Designing a minibinder against NusG

A phenylalanine stood in a loop at the centre of the site, with a second one right beside it. The target was the transcription termination/antitermination protein NusG from Elusimicrobiota, and the binder was a 75-residue protein with two helices. All structures and binding outcomes here were computed, not measured.

The target's sequence: MSENKAWYIVHTQTGHEDKVREKILLQVETQNFGDRIFQVLVPTEDVVEVKQNKKVQRKRKFFPSYVLVEMDLTSEAYWFIRNVSGVTGFLGDPNPVPLPEEEIAAILDLTQPGSGKPKHVIEFEAGENVRITEGPFKHFIGVVQEVNNQKTKLKIMVNVFDRSTPVELDFLQVEKIS

The starting binder: SRRFEEMLAELYKKMEDNNDAHEAELAKLEEERKKNGGDDSFSEKEYKLFMKYHAIKIKLMKKMLKLKREARRAQ

Structure prediction before any mutation:
Amino acid sequence: MSENKAWYIVHTQTGHEDKVREKILLQVETQNFGDRIFQVLVPTEDVVEVKQNKKVQRKRKFFPSYVLVEMDLTSEAYWFIRNVSGVTGFLGDPNPVPLPEEEIAAILDLTQPGSGKPKHVIEFEAGENVRITEGPFKHFIGVVQEVNNQKTKLKIMVNVFDRSTPVELDFLQVEKIS
Amino acid sequence: SRRFEEMLAELYKKMEDNNDAHEAELAKLEEERKKNGGDDSFSEKEYKLFMKYHAIKIKLMKKMLKLKREARRAQ
């Protein structure tokens, strides 16, 4: 497929990063560039801040004025990106410079890009107490036995009337108890 | 613990300061590009500017990751 696939850094007008990301993704579909442009990322992290004694979530951009694009660097794909409204060029123009894989890995490790939804960085460890929020064991407390981060599954031992029952649940079906 | 939270907050502040400095310099560079109408050296200047602040950003991100892992282990 692609031997020139890499992550490139695309300069945008400040404040327009999300709009540019949306435009690229839409135009990839309408102009059939899905075989050359694979991912478009505006790296952010959801952080909790205390404002006026309230916890408030906000997004913090890691690369203001830039959008990261995983793509094959062909002439057609290059000009496709350059012609998107709000794009001012590639970093390193006229010879776009890719980000090293180590740096991309660090960025992804700190962020978890999703389908435009806030990411939930829920990390579980064996031995943790959790409360079940869905299903027939809703509201029960259990102890995490195993964690599968790839499938986002937990094996939990739930005590029901002094009987321990193993249950497998998704990360989103439980919440931590501190 | 509270110490880990305070250390992490300091790293986030350094990241914000780094980004603010980068944005300020980039804005000056963009304004010069528009005023002069030429950009023979803009791409080279933008690249050097990005790499300057990017190196700091990567170091801070690695420290944040290490600190987050240590905070979990301490609990």
């Amino acid at each position: 497929m692609s031997e020139n696939k890499a992550w490139y850094i695309v300069h945008t007008q400040t404040g327009h990063e999300d709009k540019v990301r949306e435009k690229i993704l839409l135009q990839v579909e309408t102009q059939n560039f899905g075989d050359r442009i694979f991912q478009v990322l505006v790296p952010t992290e959801d952080v909790v801040e205390v404002k006026q004694n309230k916890k408030v979530q906000r997004k913090r951009k890691f690369f203001p004025s830039y959008v990261l694009v995983e793509m094959d660097l062909t002439s057609e794909a290059y000009w496709f990106i350059r012609n998107v409204s709000g794009v001012t060029g590639f970093l390193g123009d006229p010879n776009p410079v890719p980000l090293p894989e180590e740096e991309i890995a660090a960025i992804l490790d700190l962020t978890q890009p999703g389908s435009g939804k806030p990411k939930h960085v829920i990390e579980f460890e064996a031995g943790e107490n959790v409360r079940i929020t869905e299903g027939p064991f809703k509201h029960f407390i259990g102890v995490v036995q195993e964690v599968n981060n790839q499938k986002t599954k937990l094996k939990i031992m739930v005590n029901v009337f002094d009987r321990s029952t193993p249950v497998e649940l998704d990360f989103l079906q439980v919440e931590k108890i501190s | 613990s509270r110490r880990f939270e305070e250390m992490l907050a300091e790293l986030y502040k350094k990241m914000e300061d780094n980004n603010d400095a980068h944005e300020a310099e980039l804005a000056k560079l963009e304004e010069e590009r528009k005023k002069n109408g030429g950009d023979d050296s803009f791409s080279e200047k933008e690249y050097k500017l990005f790499m300057k602040y990017h190196a700091i950003k990567i170091k801070l991100m690695k420290k944040m990751l290490k600190l987050k892992r240590e905070a979990r282990r301490a609990q």

The phenylalanine was the target's Phe62, and its neighbour was Phe63. Both binder helices met this loop, and the second also ran from the target's Leu91 and Val97 to a target helix bearing Glu103 and Leu110. Each step mutated the parent, meaning the best binder so far, and was compared with it.

Step one combined Tyr12→Lys and Glu23→Tyr. The tyrosine had hydrogen-bonded to the target's Glu45 and rested against Val47 and Arg60, while the glutamate touched Pro64. Binding was predicted to weaken sharply. The binder shifted, and Lys12 found no lasting partner, although Tyr23 reached the target's Arg60, Lys61 and Pro64. Losing the ring at 12 may have removed an anchor, but either mutation could have contributed.

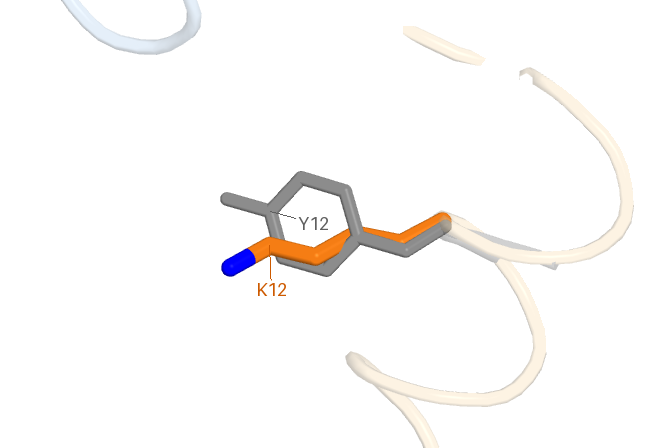
Tyr12→Lys, with the old side chain gray, the new one orange, and no target residue (otherwise blue) near enough to draw. The close-ups each come from a single predicted structure, whose polar contacts are dashed; the text goes by what most predictions agree on, which may be fewer bonds.

Step two brought Ile58→Thr and Leu65→Val, at residues lying against the target's Glu103 and against its Asp109 and Leu110, respectively. The pair was predicted to weaken binding. Thr58 hydrogen-bonded to Glu103, but Val65 reached only Leu110, and the binder's Lys68 lost its salt bridge to the target's Glu45. The smaller side chains probably covered the target helix less well.

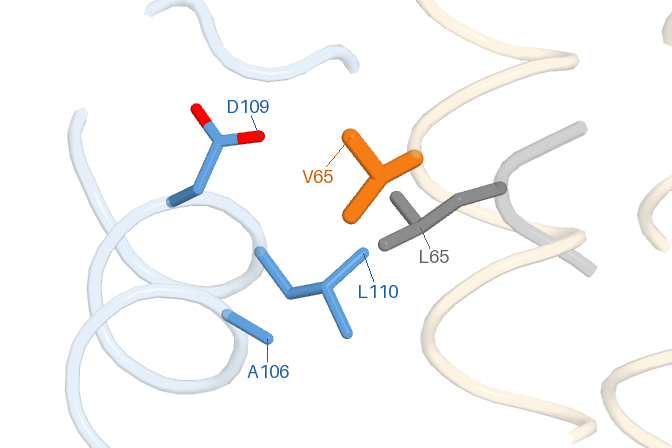
Leu65→Val beside the target's Ala106, Asp109 and Leu110.

Next came Glu23→His and Glu46→Ile. Glu23 had touched the target's Pro64, and Glu46 had hydrogen-bonded to its Tyr66 and leaned on Leu91. Predicted binding weakened. His23 now met the target's Thr14, and Ile46 its His11. Isoleucine cannot hydrogen-bond through its side chain, which may explain part of the loss.

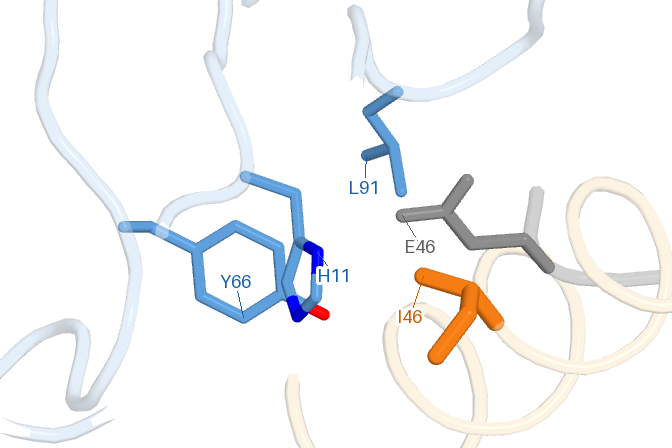
Glu46→Ile near the target's His11, Tyr66 and Leu91.

Step four paired Phe50→Trp with Arg72→Phe. Phe50 had nestled among the target's Ile9, Phe63, Tyr66 and Leu91, whereas Arg72 had no regular partner. A large weakening was predicted, and the binder could not be placed reliably. Tryptophan may have been too big for that pocket, though it was not tested alone.

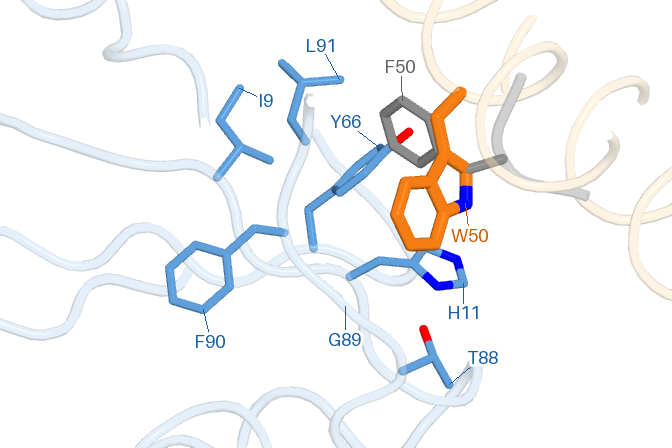
Phe50→Trp among the target's Ile9, His11, Tyr66 and Leu91.

In step five, Lys62→Phe replaced a binder lysine that formed a salt bridge with the target's Glu102. This was predicted to weaken binding greatly, leaving the binder's position uncertain. An aromatic ring was presumably a poor substitute for a positive charge beside that acid.

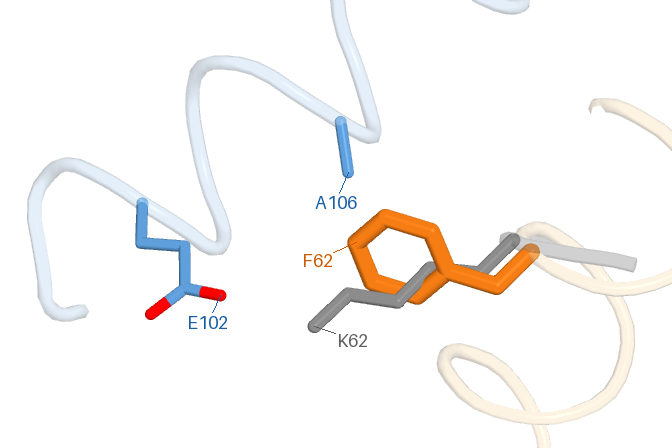
Lys62→Phe laid onto the parent's pose, near the target's Glu102 and Ala106.

Step six joined Met64→Tyr to Arg72→His. The methionine had touched the target's Leu110, and the arginine nothing consistently. Much weaker binding was predicted. In a shifted pose, His72 met Leu110 and Tyr64 hydrogen-bonded to the target's Glu45 and Arg60, while the binder's Tyr12 lost Glu45. The new tyrosine may have competed with the existing one.

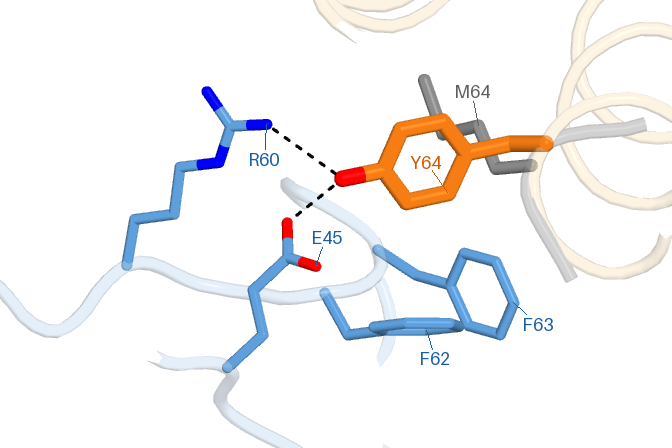
Met64→Tyr with the target's Glu45, Arg60, Phe62 and Phe63.

Step seven was Lys57→Arg. The lysine had lain across the target's Phe62 and Phe63 and hydrogen-bonded to the Phe62 backbone. The mutation was predicted to strengthen binding, and this design became the parent. Arg57 rested on Phe63, but the backbone bond and some contacts elsewhere dropped out, so the contacts did not explain the gain. Arginine's flat, charged tip may simply suit an aromatic neighbour.

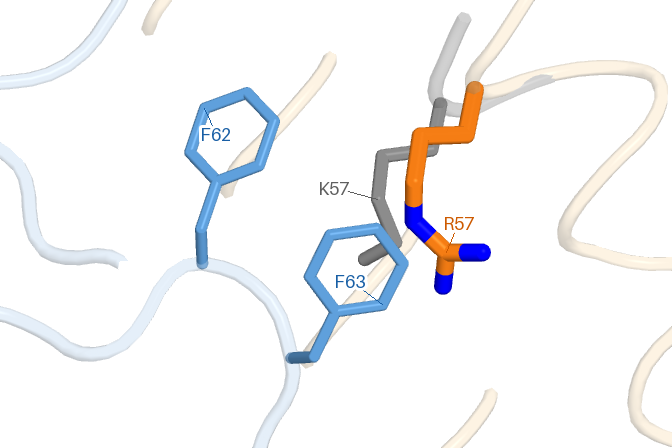
Lys57→Arg beside the target's Phe62 and Phe63.

Step eight, Arg57→Val, exchanged the arginine lying on the target's Phe63. Predicted binding fell steeply, and no dependable arrangement emerged. Short, uncharged valine probably could neither reach the loop nor interact with it as arginine had.

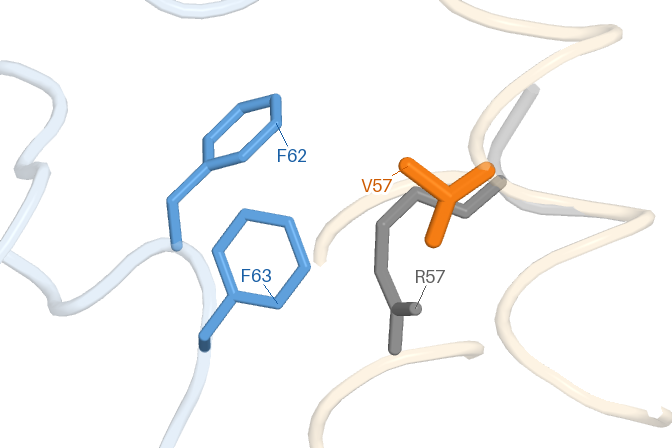
Arg57→Val laid onto the parent's pose, by the target's Phe62 and Phe63.

Step nine made Tyr47→Phe and Ile58→Met, where the parent touched the target's Val97 and Glu103, respectively. Together they were predicted to strengthen binding, and both were carried forward. Phe47 contacted the target's Leu91 as well as Val97, Met58 stayed on Glu103, and the binder's Asn19 regained a bond to the backbone of the target's Lys61. Shedding a hydroxyl may have suited the greasy patch, or flexible methionine may have fitted better.

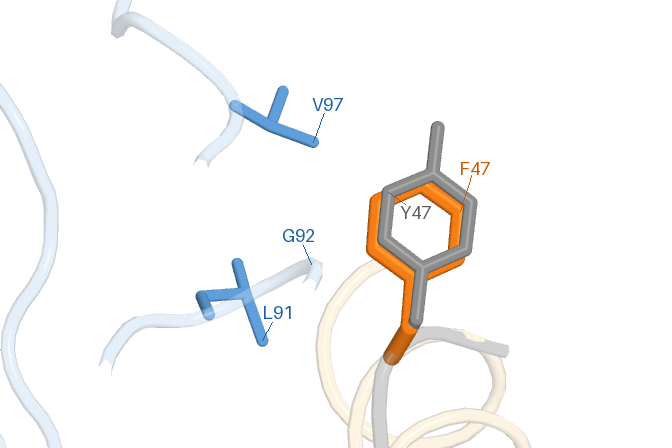
Tyr47→Phe near the target's Leu91, Gly92 and Val97.

Step ten combined Glu46→Asp and Arg57→Glu. In this parent, Glu46 touched the target's His11 and Leu91 and bonded to Tyr66, while Arg57 lay on Phe63 and bonded to the Phe62 backbone. The prediction was for far weaker binding, with no trustworthy placement. Glutamate cannot donate a hydrogen bond to a backbone carbonyl, and aspartate may have fallen short of Tyr66.

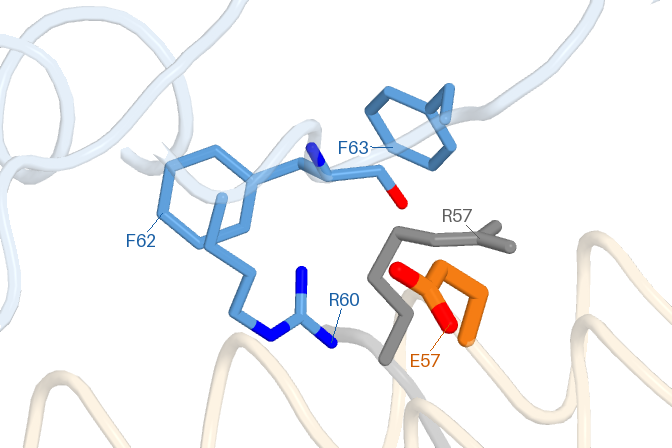
Arg57→Glu near the target's Arg60, Phe62 and Phe63.

In step eleven, Glu30→Tyr altered a residue hydrogen-bonded to the target's His11. Predicted binding was essentially unchanged, and the parent stayed. Tyr30 kept a hydrogen bond and added ring contact with His11, suggesting that this spot accepted different polar partners.

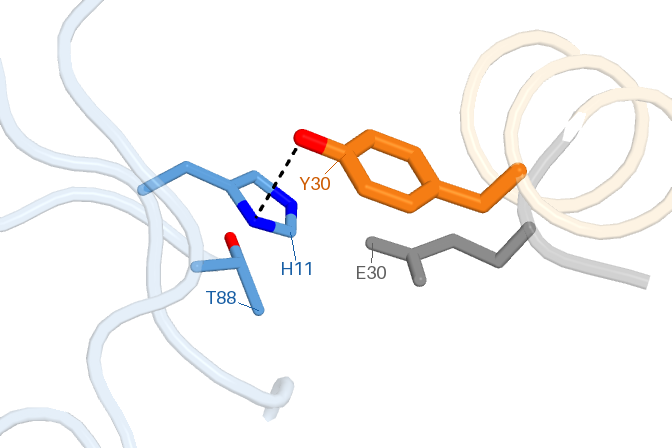
Glu30→Tyr beside the target's His11 and Thr88.

Step twelve, Arg57→His, again changed the residue that met the target's Phe63 and the Phe62 backbone. It was predicted to weaken binding severely. His57 touched both phenylalanines but made no backbone bond. Being shorter and mostly neutral, it probably lacked the reach and charge this position needed.

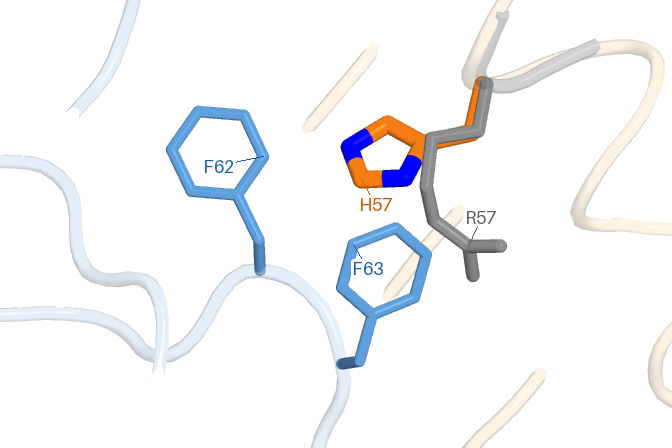
Arg57→His with the target's Phe62 and Phe63.

Step thirteen, Arg33→Ala, trimmed a side chain with no persistent target contact. Binding was predicted to stay about level, and the mutation was not kept. Alanine made no contact either, as expected for a position outside the interface.

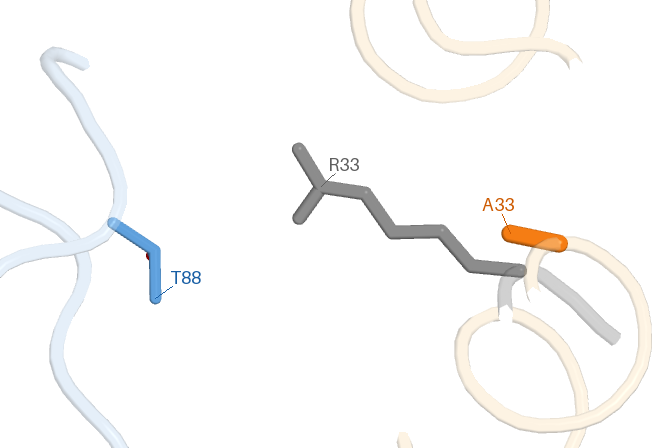
Arg33→Ala near the target's Thr88.

Step fourteen paired Ser43→Thr with Met58→Tyr. The serine had touched the target's Asp93 and bonded to its backbone, and the methionine lay on Glu103. Weaker binding was predicted. Both newcomers kept those neighbours, but Thr43 lacked the hydrogen bond. That loss, or a stiff ring at 58, could have been responsible.

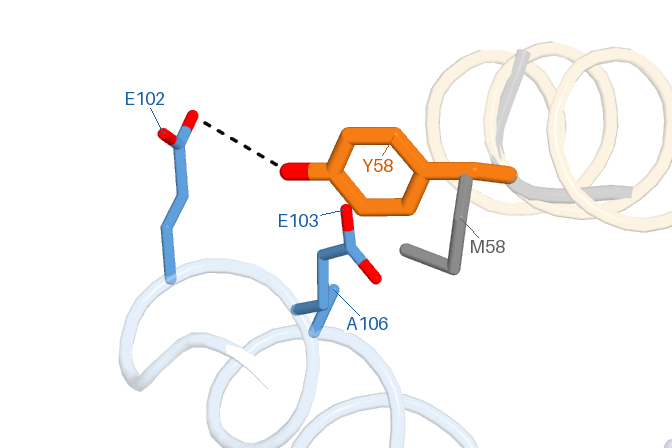
Met58→Tyr by the target's Glu102, Glu103 and Ala106.

Step fifteen introduced Phe47→Val and His54→Ser. Phe47 had covered the target's Leu91 and Val97, while His54 touched Phe63 and bonded to Glu103. This was predicted to weaken binding substantially. Val47 kept its partners and Ser54 still bonded to Glu103, but the Phe63 contact vanished. Removing both rings likely left the interface underfilled.

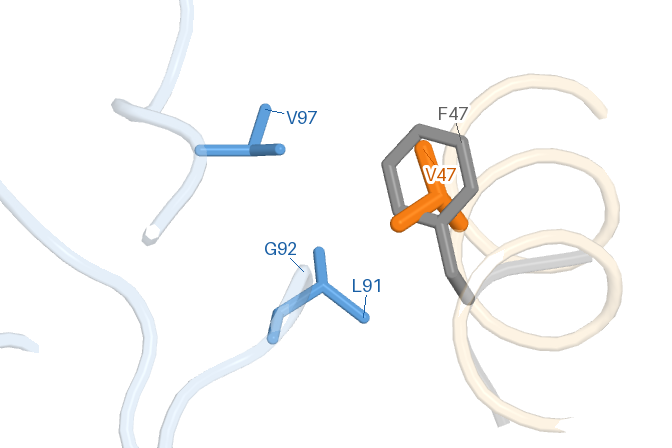
Phe47→Val near the target's Leu91, Gly92 and Val97.

Step sixteen made Glu23→Asp and Arg57→Gln, changing residues that met the target's Pro64 and its Phe62 and Phe63, respectively. Predicted binding dropped heavily. Asp23 lost touch with the target, and contacts along the binder's first helix rearranged. Gln57 preserved both the backbone bond and the Phe63 contact, hinting that charge mattered too, although the aspartate may have shared the blame.

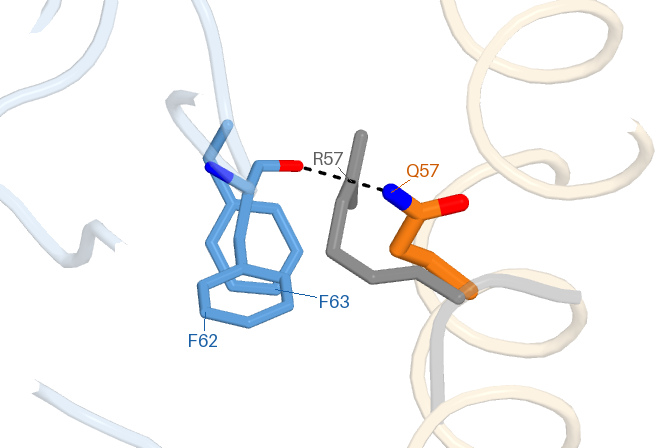
Arg57→Gln beside the target's Phe62 and Phe63.

Step seventeen combined Phe42→Met and Leu65→Phe. Phe42 had no stable partner, while Leu65 sat against the target's Ala106, Asp109 and Leu110. The pair was predicted to weaken binding by a wide margin. Met42 also lacked a partner, Phe65 retained only Leu110, and the binder's Arg69 lost its salt bridge to Asp109. As with valine earlier, leucine's replacement seemed to fit this helix less well.

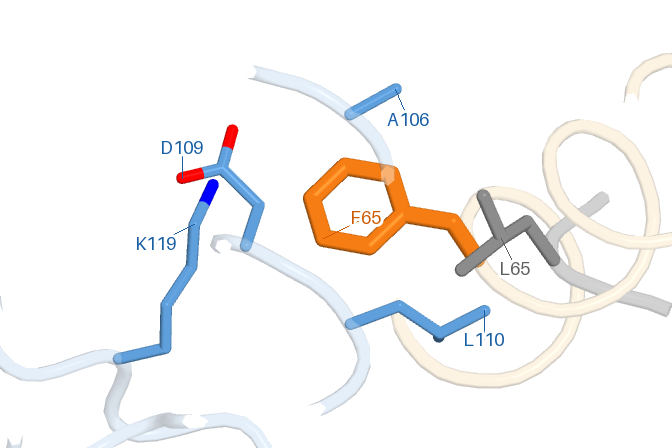
Leu65→Phe among the target's Ala106, Asp109, Leu110 and Lys119.

Step eighteen brought Glu23→Met and Met64→Ile, at residues touching the target's Pro64 and Leu110, respectively. Binding was predicted to strengthen, and both mutations were kept. Met23 spread over the target's Pro64 and Ser65, and Ile64 stayed on Leu110. A flexible nonpolar chain may have suited the proline better than an acid, but its effect could not be separated from isoleucine's.

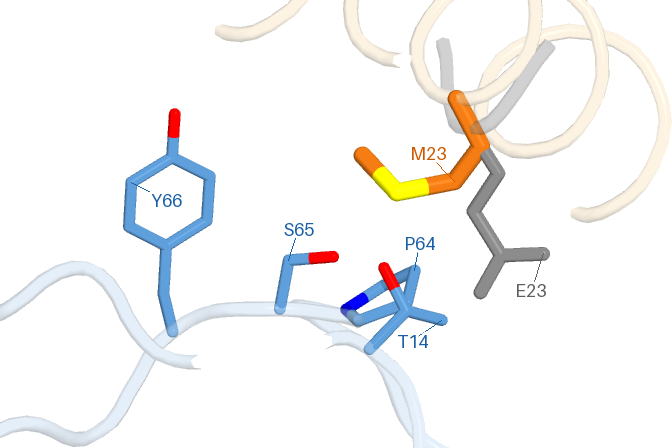
Glu23→Met by the target's Thr14, Pro64, Ser65 and Tyr66.

That design was the best overall, carrying Glu23→Met, Tyr47→Phe, Lys57→Arg, Ile58→Met and Met64→Ile. It was predicted to bind far more strongly than the start, with a confidently modelled interface.

The final binder: SRRFEEMLAELYKKMEDNNDAHMAELAKLEEERKKNGGDDSFSEKEFKLFMKYHAIRMKLMKKILKLKREARRAQ

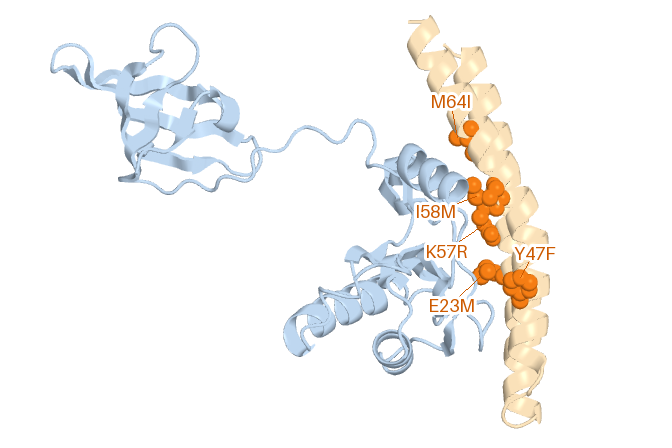
The final complex, with the target pale blue, the binder pale orange and the changed side chains as orange spheres.

So what did this target want? Most clearly, the predictions favored a long, positive side chain at binder position 57, preferably arginine, against the target's Phe62 and Phe63. Every short, neutral or acidic replacement came with a large predicted loss. A lone mutation also supported keeping the binder's Lys62 in place of an aromatic ring.

The remaining preferences rested mostly on paired mutations and were less certain. The predictions favored binder rings at Tyr12, Phe47, Phe50 and His54, with Phe50 filling the target's pocket between Ile9, Phe63, Tyr66 and Leu91. They favored medium-sized nonpolar residues, the binder's Met58, Ile64 and Leu65 alongside the unvaried Met61, against the target helix from Glu103 to Leu110. They also favored binder Met23 over the target's Pro64, and binder Glu46 bonding to the target's Tyr66. Binder positions 30 and 33 tolerated the changes tried. The things to avoid were shrinking the central rings, enlarging Phe50, and putting aromatic bulk at binder positions 58, 64 or 65.